# Edits to a nanobody against Acb2/Tad1 hairpin domain-containing protein

## Target surface and starting design

The nanobody covers a surface on the bacterial Acb2/Tad1 hairpin domain-containing protein where helix meets loop. Charged residues, including arginines and acids, sit there beside small and nonpolar ones. Everything below, structures and outcomes alike, was computed by a model judging the interface; nothing was measured in a laboratory.

Target sequence: MSERKTEGSVCCESRPETEGEYRVGVSFNPGGNADVDLIKRMAANLIDAVGAAGKDHRCTAIAQTAFEEGAMWAVKSVTKPKRH

Starting nanobody sequence: QVQLVESGGGSVQAGGSLRLSCAASGQTLLIQAVGWFRQAPGKEREGVAALRPLTGKTYYADSVKGRFTVSLDNAKNTVYLQMNSLKPEDTALYYCAAGISYGPLTLRPNYYDYWGQGTQVTVSA

A model of the two together, with the target as the first chain:
């Protein structure tokens, strides 16, 4: 959770959302599950790290897609309801 | 969620030294950058120093280079700001901040997501 410090501060504009943050939807967590927040943050950072360090566009795109897909499955896993 | 608590502030005469501490707790593995910021009365908050915990890389504002050193104690989840050769113009409320997004190491406040409450440093002539 990102926390704004003071109500009277006119410090700075919000920074732009990164590609990784956009792709995994870091802010979307209607259930408030802390593991979802953690997984999405780590996946977003991986997507962004590969985007910054990658030397081959094809390899970068494949890696980023795999991280995004892994995040989707991981979120499904940690939010899986108990069997009825 | 990341919580930050600063300590070590106080009053000192010009030329003196102080060491500030920033103890981090919560989801500290998410932290990509720790920054020290300061705000003097009537002035805007400015970046002082930053550290990337994973690599130990540091970055300093020109006004503090050679006088201030930021360091990390991983075992304690604590970042330090060693302030030497203090000047009256260093008087300010000092904040520790943590950023959880991947990106370049920066002194821009809007890249930091969690903030401590601050610790006062007063340097008398």

Residues are numbered sequentially along each chain. In the starting design, CDR3 supplied most of the modelled contacts. Binder Ser101 hydrogen-bonded to target Arg15, Glu21 and Arg41, while binder Tyr102 lay against Asn45, Asp48 and Ala49 on a target helix. From CDR1, binder Leu30 met target Leu38. Each design below was compared with the running best, which at first was this starting design.

## Leu30→Arg

This design carried one edit, Leu30→Arg in CDR1. It was predicted to be strongly deleterious, and the starting design remained the running best. Leu30 had rested against target Leu38, a nonpolar pairing. The model could not place the arginine reliably, so its new contacts are unknown. A likely reason is that a charged side chain suited this nonpolar neighbor poorly.

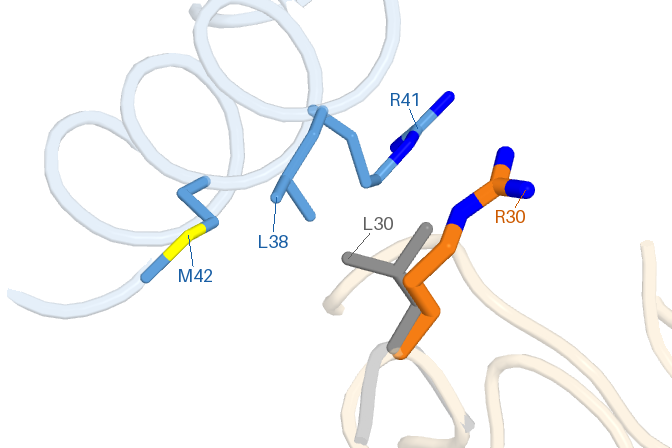
Close-up of Leu30→Arg, with the old side chain in gray, the new one in orange, and target residues Leu38, Arg41 and Met42 in blue. These views use one predicted model apiece and draw its polar contacts as dashes; the text goes by what most predictions agree on, which may be fewer bonds.

## Ser101→Gly and Tyr102→Leu

Two neighboring CDR3 residues changed together: Ser101→Gly and Tyr102→Leu. Predicted binding was reduced, and the edits were not kept. Ser101 had hydrogen-bonded to target Arg15, Glu21 and Arg41; glycine has no side chain with which to do so. Tyr102 had covered Asn45, Asp48 and Ala49, and its backbone had hydrogen-bonded to Asn45. The new pose was unreliable, and the two edits' effects cannot be separated.

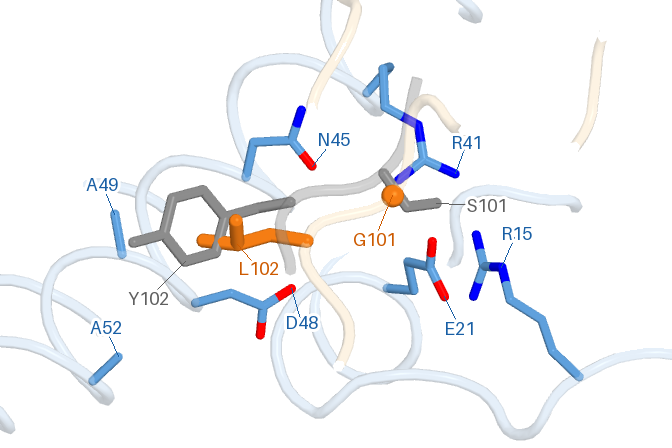
Close-up of Ser101→Gly and Tyr102→Leu, with target residues Arg15, Glu21, Arg41, Asn45, Asp48, Ala49 and Ala52.

## Gly103→Ile and Tyr111→Trp

The next design combined two CDR3 edits, Gly103→Ile and Tyr111→Trp. The pair was predicted to be beneficial and became the running best. Ile103 made only a glancing contact with target Thr18. Trp111 kept the old contact with Arg15 and added Pro16 and Thr18 in the same loop, perhaps because its larger aromatic surface reached more of it. The pose also shifted: binder Asp113 formed a salt bridge with target Arg15, and the backbone of Ile100 hydrogen-bonded to Arg41. The gain belongs to the pair, not to either edit alone.

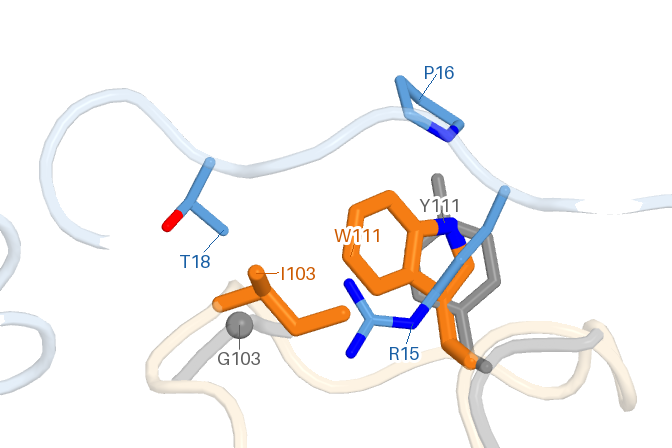
Close-up of Gly103→Ile and Tyr111→Trp, with target residues Arg15, Pro16 and Thr18.

## Ser101→Thr, Asn110→Phe and Tyr112→Gln

Three CDR3 edits came together here: Ser101→Thr, Asn110→Phe and Tyr112→Gln. The design was less likely to bind, by the model, and the running best stood. Thr101 kept the hydrogen bonds to target Arg15 and Glu21 and added one to Arg41. Phe110, however, left Glu13 and Arg15 for Cys12, and Gln112 touched nothing, as Tyr112 had before it. Trp111 lost Thr18, and the Ile100 backbone bond to Arg41 disappeared. These losses may have outweighed the gain at position 101, but no single edit can be blamed.

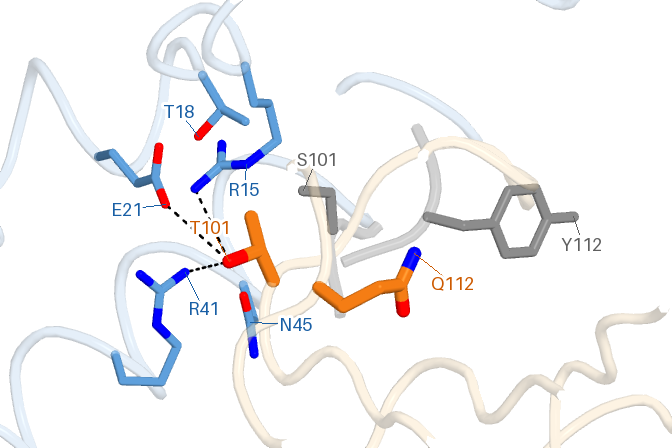
Close-up of Ser101→Thr and Tyr112→Gln, with target residues Arg15, Thr18, Glu21, Arg41 and Asn45.

## Gln32→His

A single CDR1 edit, Gln32→His, was predicted to be severely damaging, so glutamine stayed. The contacts do not explain this. Gln32 had only grazed target Asn45, whereas His32 hydrogen-bonded to it, and binder Ser101 gained a bond to Arg41. Added hydrogen bonds did not guarantee a better prediction.

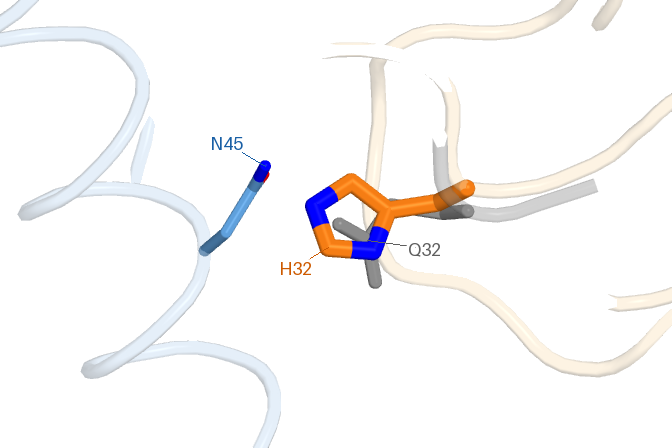
Close-up of Gln32→His, with target residue Asn45.

## Tyr102→Leu, Asp113→Glu and Tyr114→Glu

Three CDR3 positions changed: Tyr102→Leu, Asp113→Glu and Tyr114→Glu. Predicted binding was greatly reduced, and none of the edits was carried forward. In the running best, Tyr102 covered Asn45, Asp48 and Ala49, Asp113 was paired with target Arg15, and Tyr114 lightly touched Glu3 and Arg4. No dependable pose emerged for the replacements. Glutamate at 113 preserved the negative charge, so charge loss there cannot be the reason; loss of the aromatic ring at 102 may have contributed.

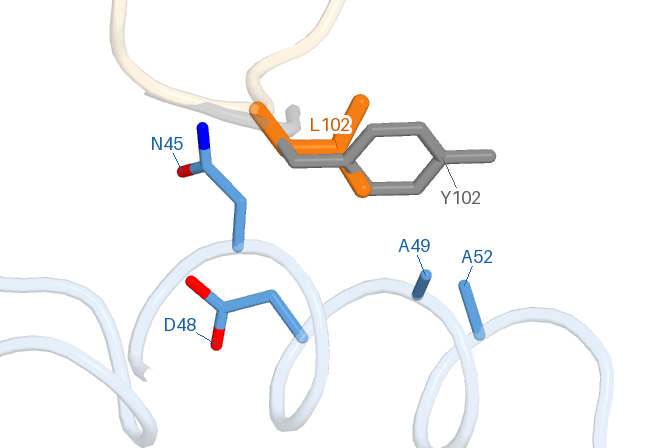
Close-up of Tyr102→Leu, with target residues Asn45, Asp48, Ala49 and Ala52.

## Asn110→Val

Asn110→Val, in CDR3, was tested alone. It was predicted to be advantageous and gave a new running best. Asn110 had lain against target Glu13 and Arg15; Val110 kept Arg15 and gave up Glu13 as the pose shifted. Valine is nonpolar, so it may have paid less for being buried than asparagine did, although the contact list alone shows no obvious gain.

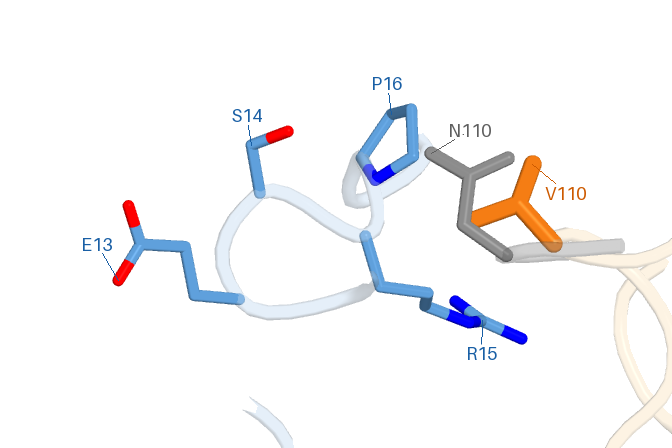
Close-up of Asn110→Val, with target residues Glu13, Ser14, Arg15 and Pro16.

## Tyr102→Lys and Asp113→Tyr

This design paired Tyr102→Lys with Asp113→Tyr, both in CDR3. It was predicted to be strongly deleterious, leaving the running best in place. The first edit removed the ring facing Asn45, Asp48 and Ala49; the second removed the acid paired with target Arg15. The model gave no trustworthy placement for either new side chain. Losing the negative charge opposite an arginine probably hurt, but the edits were not tested apart.

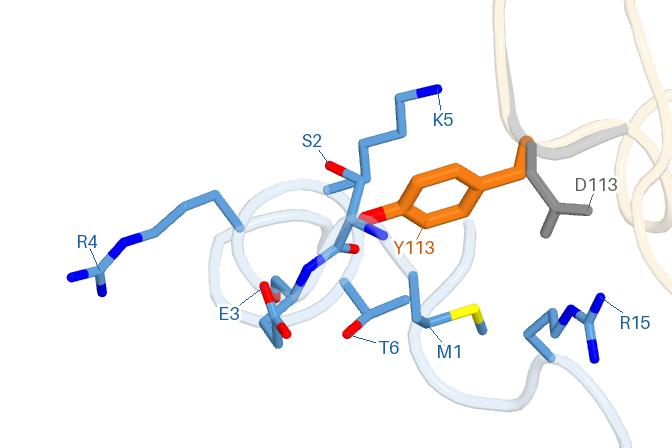
Close-up of Asp113→Tyr, laid onto the earlier design's pose, with target residues Met1, Ser2, Glu3, Arg4, Lys5, Thr6 and Arg15.

## Leu29→Phe, Lys57→Ser and Ile100→Phe

Edits in all three CDRs were combined: Leu29→Phe in CDR1, Lys57→Ser in CDR2 and Ile100→Phe in CDR3. Predicted binding was improved, and all three were carried forward. Phe29 now met target Leu38, which Leu29 had not reached, so extra nonpolar contact may have helped. Phe100 held the same contacts as Ile100: its side chain against Arg41, its backbone bonded to Arg41 and Asn45. Position 57 touched nothing before or after. The Tyr102 backbone bond to Asn45 was lost, evidently without spoiling the overall prediction.

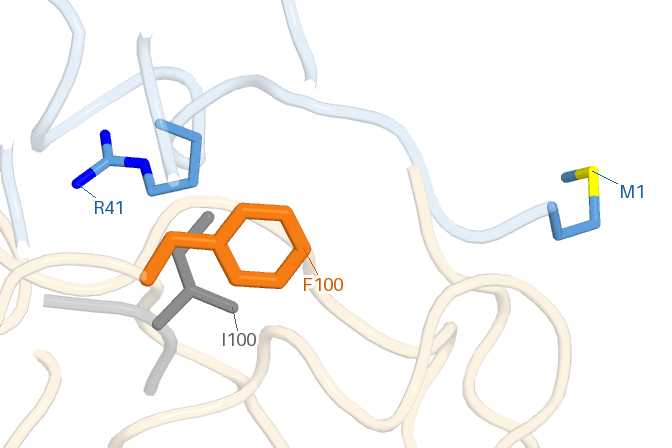
Close-up of Ile100→Phe, with target residues Met1 and Arg41.

## Tyr102→Asn

Here Tyr102→Asn stood alone. It was predicted to be deleterious, and tyrosine was retained. Asn102 still met Asn45 and Asp48, and its side chain hydrogen-bonded to the backbone of Asn45, but contact with Ala49 was gone. The smaller, polar side chain probably could not replace the surface of the ring.

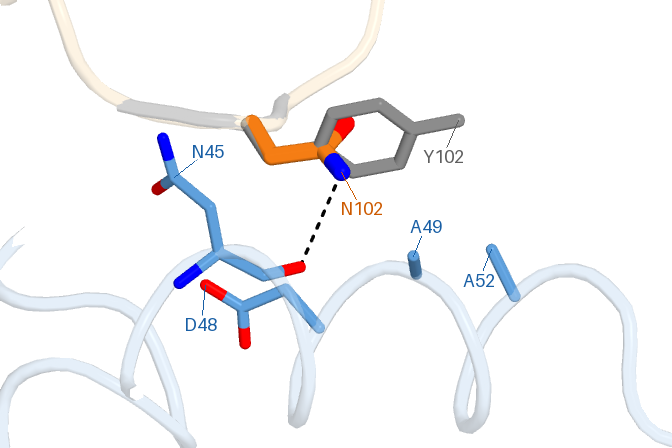
Close-up of Tyr102→Asn, with target residues Asn45, Asp48, Ala49 and Ala52.

## Tyr112→Trp and Asp113→Ser

Two adjacent CDR3 edits, Tyr112→Trp and Asp113→Ser, made up this design, which was far less likely to bind, by the model. The running best was unchanged. Tyr112 had no steady target contact, while Asp113 by now bridged both Arg4 and Arg15. Serine carries no charge to hold those arginines, a plausible cause, though the tryptophan may also have contributed. The resulting pose was not reliable.

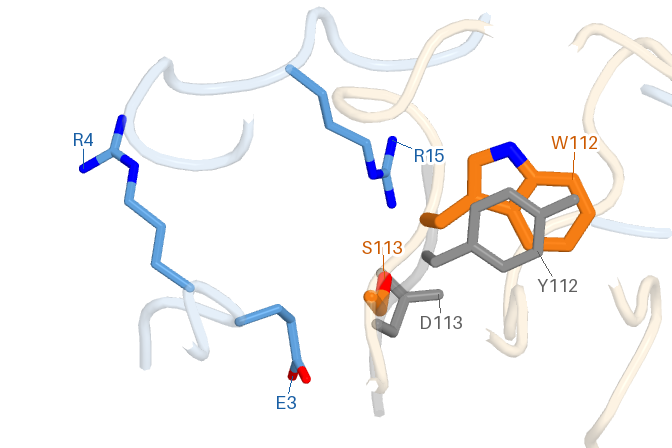
Close-up of Tyr112→Trp and Asp113→Ser, with target residues Glu3, Arg4 and Arg15.

## Asp113→Ile and Tyr114→His

Asp113→Ile was joined by Tyr114→His at the end of CDR3. Together they were predicted to be highly damaging and were dropped. Asp113 had its salt bridges to target Arg4 and Arg15, and Tyr114 lay against Glu3. Isoleucine cannot form a salt bridge, which probably mattered, but the model settled on no clear pose and the histidine's share is unknown.

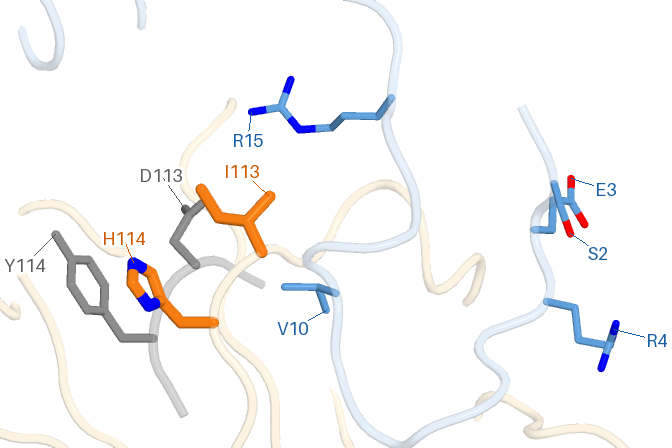
Close-up of Asp113→Ile and Tyr114→His, with target residues Ser2, Glu3, Arg4, Val10 and Arg15.

## Ser101→His, Tyr102→Val and Tyr114→Leu

Three CDR3 edits were made at once: Ser101→His, Tyr102→Val and Tyr114→Leu. Predicted binding fell sharply, and the running best held. His101 touched Arg15 but lost the hydrogen bonds to Arg15 and Glu21. Val102 kept only Asn45, and Leu114 lost Glu3. Elsewhere, Phe29 gained Met42, while Leu30 lost Arg41, Val110 lost Pro16 and Trp111 lost Thr18. The broad loss of contact fits the outcome, without assigning it to one edit.

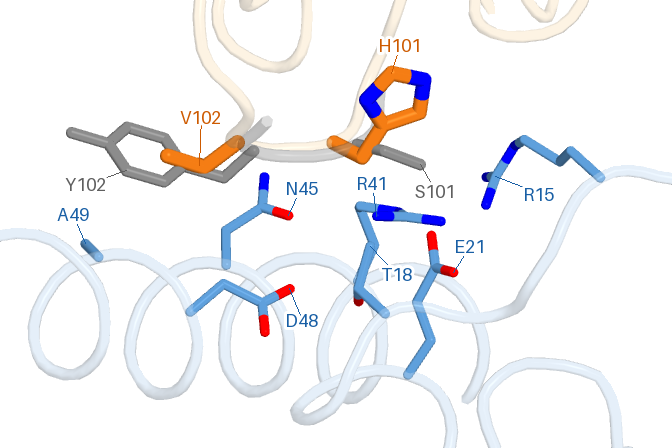
Close-up of Ser101→His and Tyr102→Val, with target residues Arg15, Thr18, Glu21, Arg41, Asn45, Asp48 and Ala49.

## Phe100→Ile, Val110→Ser and Trp111→Tyr

This design changed Phe100→Ile, Val110→Ser and Trp111→Tyr, and was predicted to be strongly deleterious. The running best kept all three original residues. Ile100 lost its backbone bond to Arg41, Ser110 exchanged Arg15 and Pro16 for Glu13, and Tyr111 kept Arg15 but lost Pro16 and Thr18. Asp113 also lost its salt bridge with Arg15. New hydrogen bonds from Ser101 to Arg41 and from the Tyr102 backbone to Asn45 did not compensate. Reduced nonpolar and aromatic surface is a likely factor.

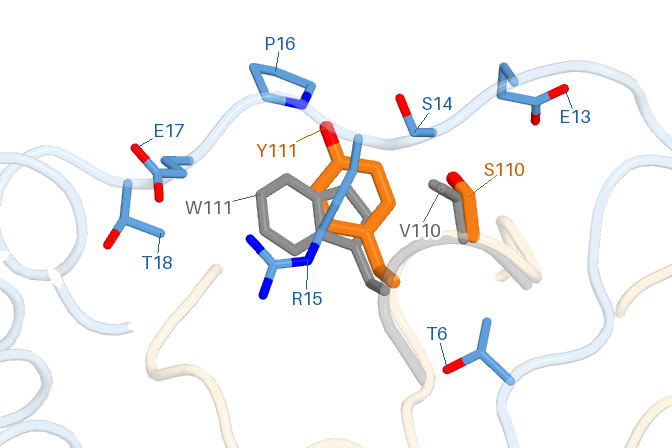
Close-up of Val110→Ser and Trp111→Tyr, with target residues Thr6, Glu13, Ser14, Arg15, Pro16, Glu17 and Thr18.

## Tyr112→Arg

Tyr112→Arg was another single CDR3 edit. It was predicted to be deleterious and was set aside. Tyr112 made no steady target contact; Arg112 only brushed Cys11 and Cys12, while the pose shifted and Val110 lost Pro16. The contacts offer little further explanation.

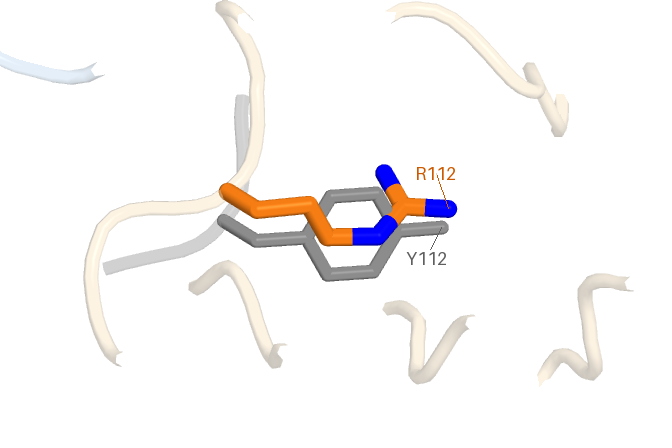
Close-up of Tyr112→Arg, with no target residue near enough to be drawn.

## Leu30→Ile, Phe100→Leu and Pro109→Glu

Leu30→Ile in CDR1 was combined with Phe100→Leu and Pro109→Glu in CDR3. The set was predicted to be neutral, so the running best was retained. Ile30 kept Arg41 but lost Leu38, Leu100 preserved every contact of Phe100, and Glu109 made slight contact with Lys5. Positions 30 and 100 both stayed nonpolar, which may be why the set was tolerated.

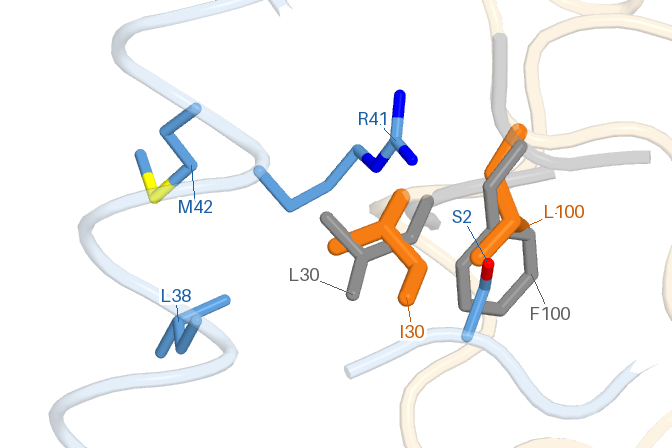
Close-up of Leu30→Ile and Phe100→Leu, with target residues Ser2, Leu38, Arg41 and Met42.

## Tyr102→Phe

Tyr102→Phe, made alone, left predicted binding essentially unchanged, and tyrosine stayed in the running best. Phe102 met the same Asn45, Asp48 and Ala49. Since the two side chains differ only by a hydroxyl, the aromatic ring appears to be what counted here.

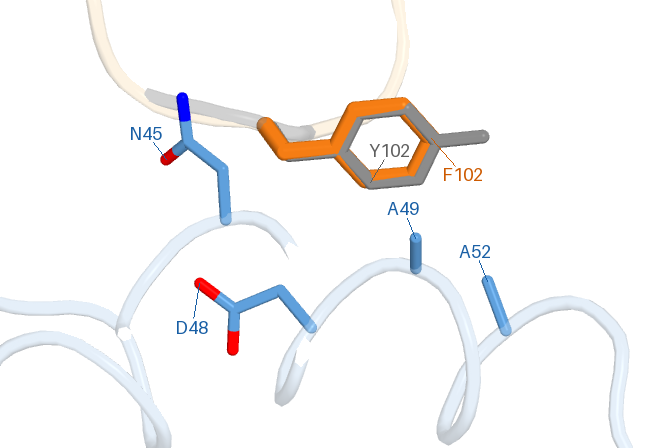
Close-up of Tyr102→Phe, with target residues Asn45, Asp48, Ala49 and Ala52.

## Asp113→Leu and Tyr114→His

The last design paired Asp113→Leu with Tyr114→His. It was predicted to be severely damaging, and neither edit was adopted. Leu113 merely grazed Arg15 in place of salt bridges to Arg4 and Arg15, and His114 lost Glu3. The shifted pose also cost Leu30 its contact with Arg41 and Val110 its contact with Pro16, while Gln32 gained Asn45. Loss of the acid's charge is again the likeliest reason, though not an isolated one.

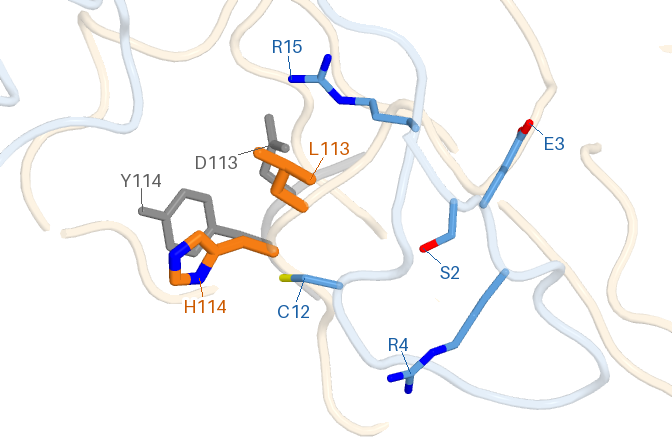
Close-up of Asp113→Leu and Tyr114→His, with target residues Ser2, Glu3, Arg4, Cys12 and Arg15.

## Final design

The overall best was the design completed by Leu29→Phe, Lys57→Ser and Ile100→Phe, which also carried Gly103→Ile, Asn110→Val and Tyr111→Trp. Its predicted binding was far better than that of the starting design, with moderate confidence in the modelled interface.

Final nanobody sequence: QVQLVESGGGSVQAGGSLRLSCAASGQTFLIQAVGWFRQAPGKEREGVAALRPLTGSTYYADSVKGRFTVSLDNAKNTVYLQMNSLKPEDTALYYCAAGFSYIPLTLRPVWYDYWGQGTQVTVSA

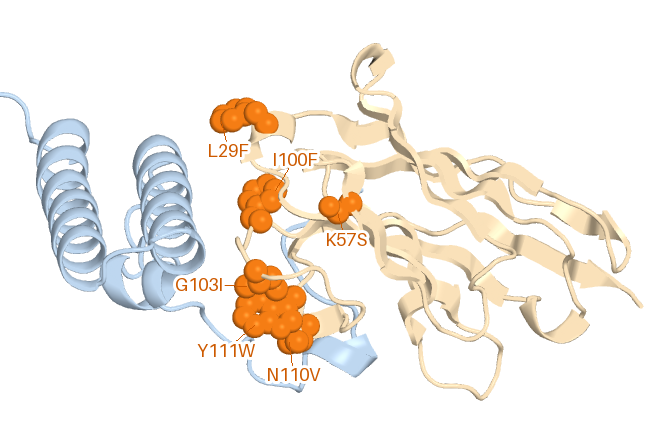
The whole final complex, with the target in pale blue, the binder in pale orange, and side chains that differ from the start as orange spheres.

## What this target wants from a binder

The predictions favored an aromatic residue at binder position 102, against target Asn45, Asp48 and Ala49. Phenylalanine matched tyrosine, asparagine alone was worse, and leucine, lysine and valine appeared only in losing combinations. They also favored aspartate at 113, facing Arg4 and Arg15. Every replacement there, even glutamate, accompanied a large predicted loss, though always alongside another edit.

Against the loop containing Arg15, Pro16 and Thr18, valine at 110 was supported by a single-edit gain, and tryptophan at 111 by combined edits only. Near Leu38 and Arg41, nonpolar side chains suited positions 29, 30 and 100; arginine at 30 was strongly disfavored. Serine at 101, bonded to Arg15 and Glu21, and tyrosine at 114, beside Glu3, were best left alone, although their replacements were never tested singly.

Two cautions remain. Gln32→His and Tyr112→Arg were both predicted to be harmful for reasons the contacts do not show, so a residue with little target contact is not necessarily free to change. And a new hydrogen bond, by itself, was no assurance of better predicted binding.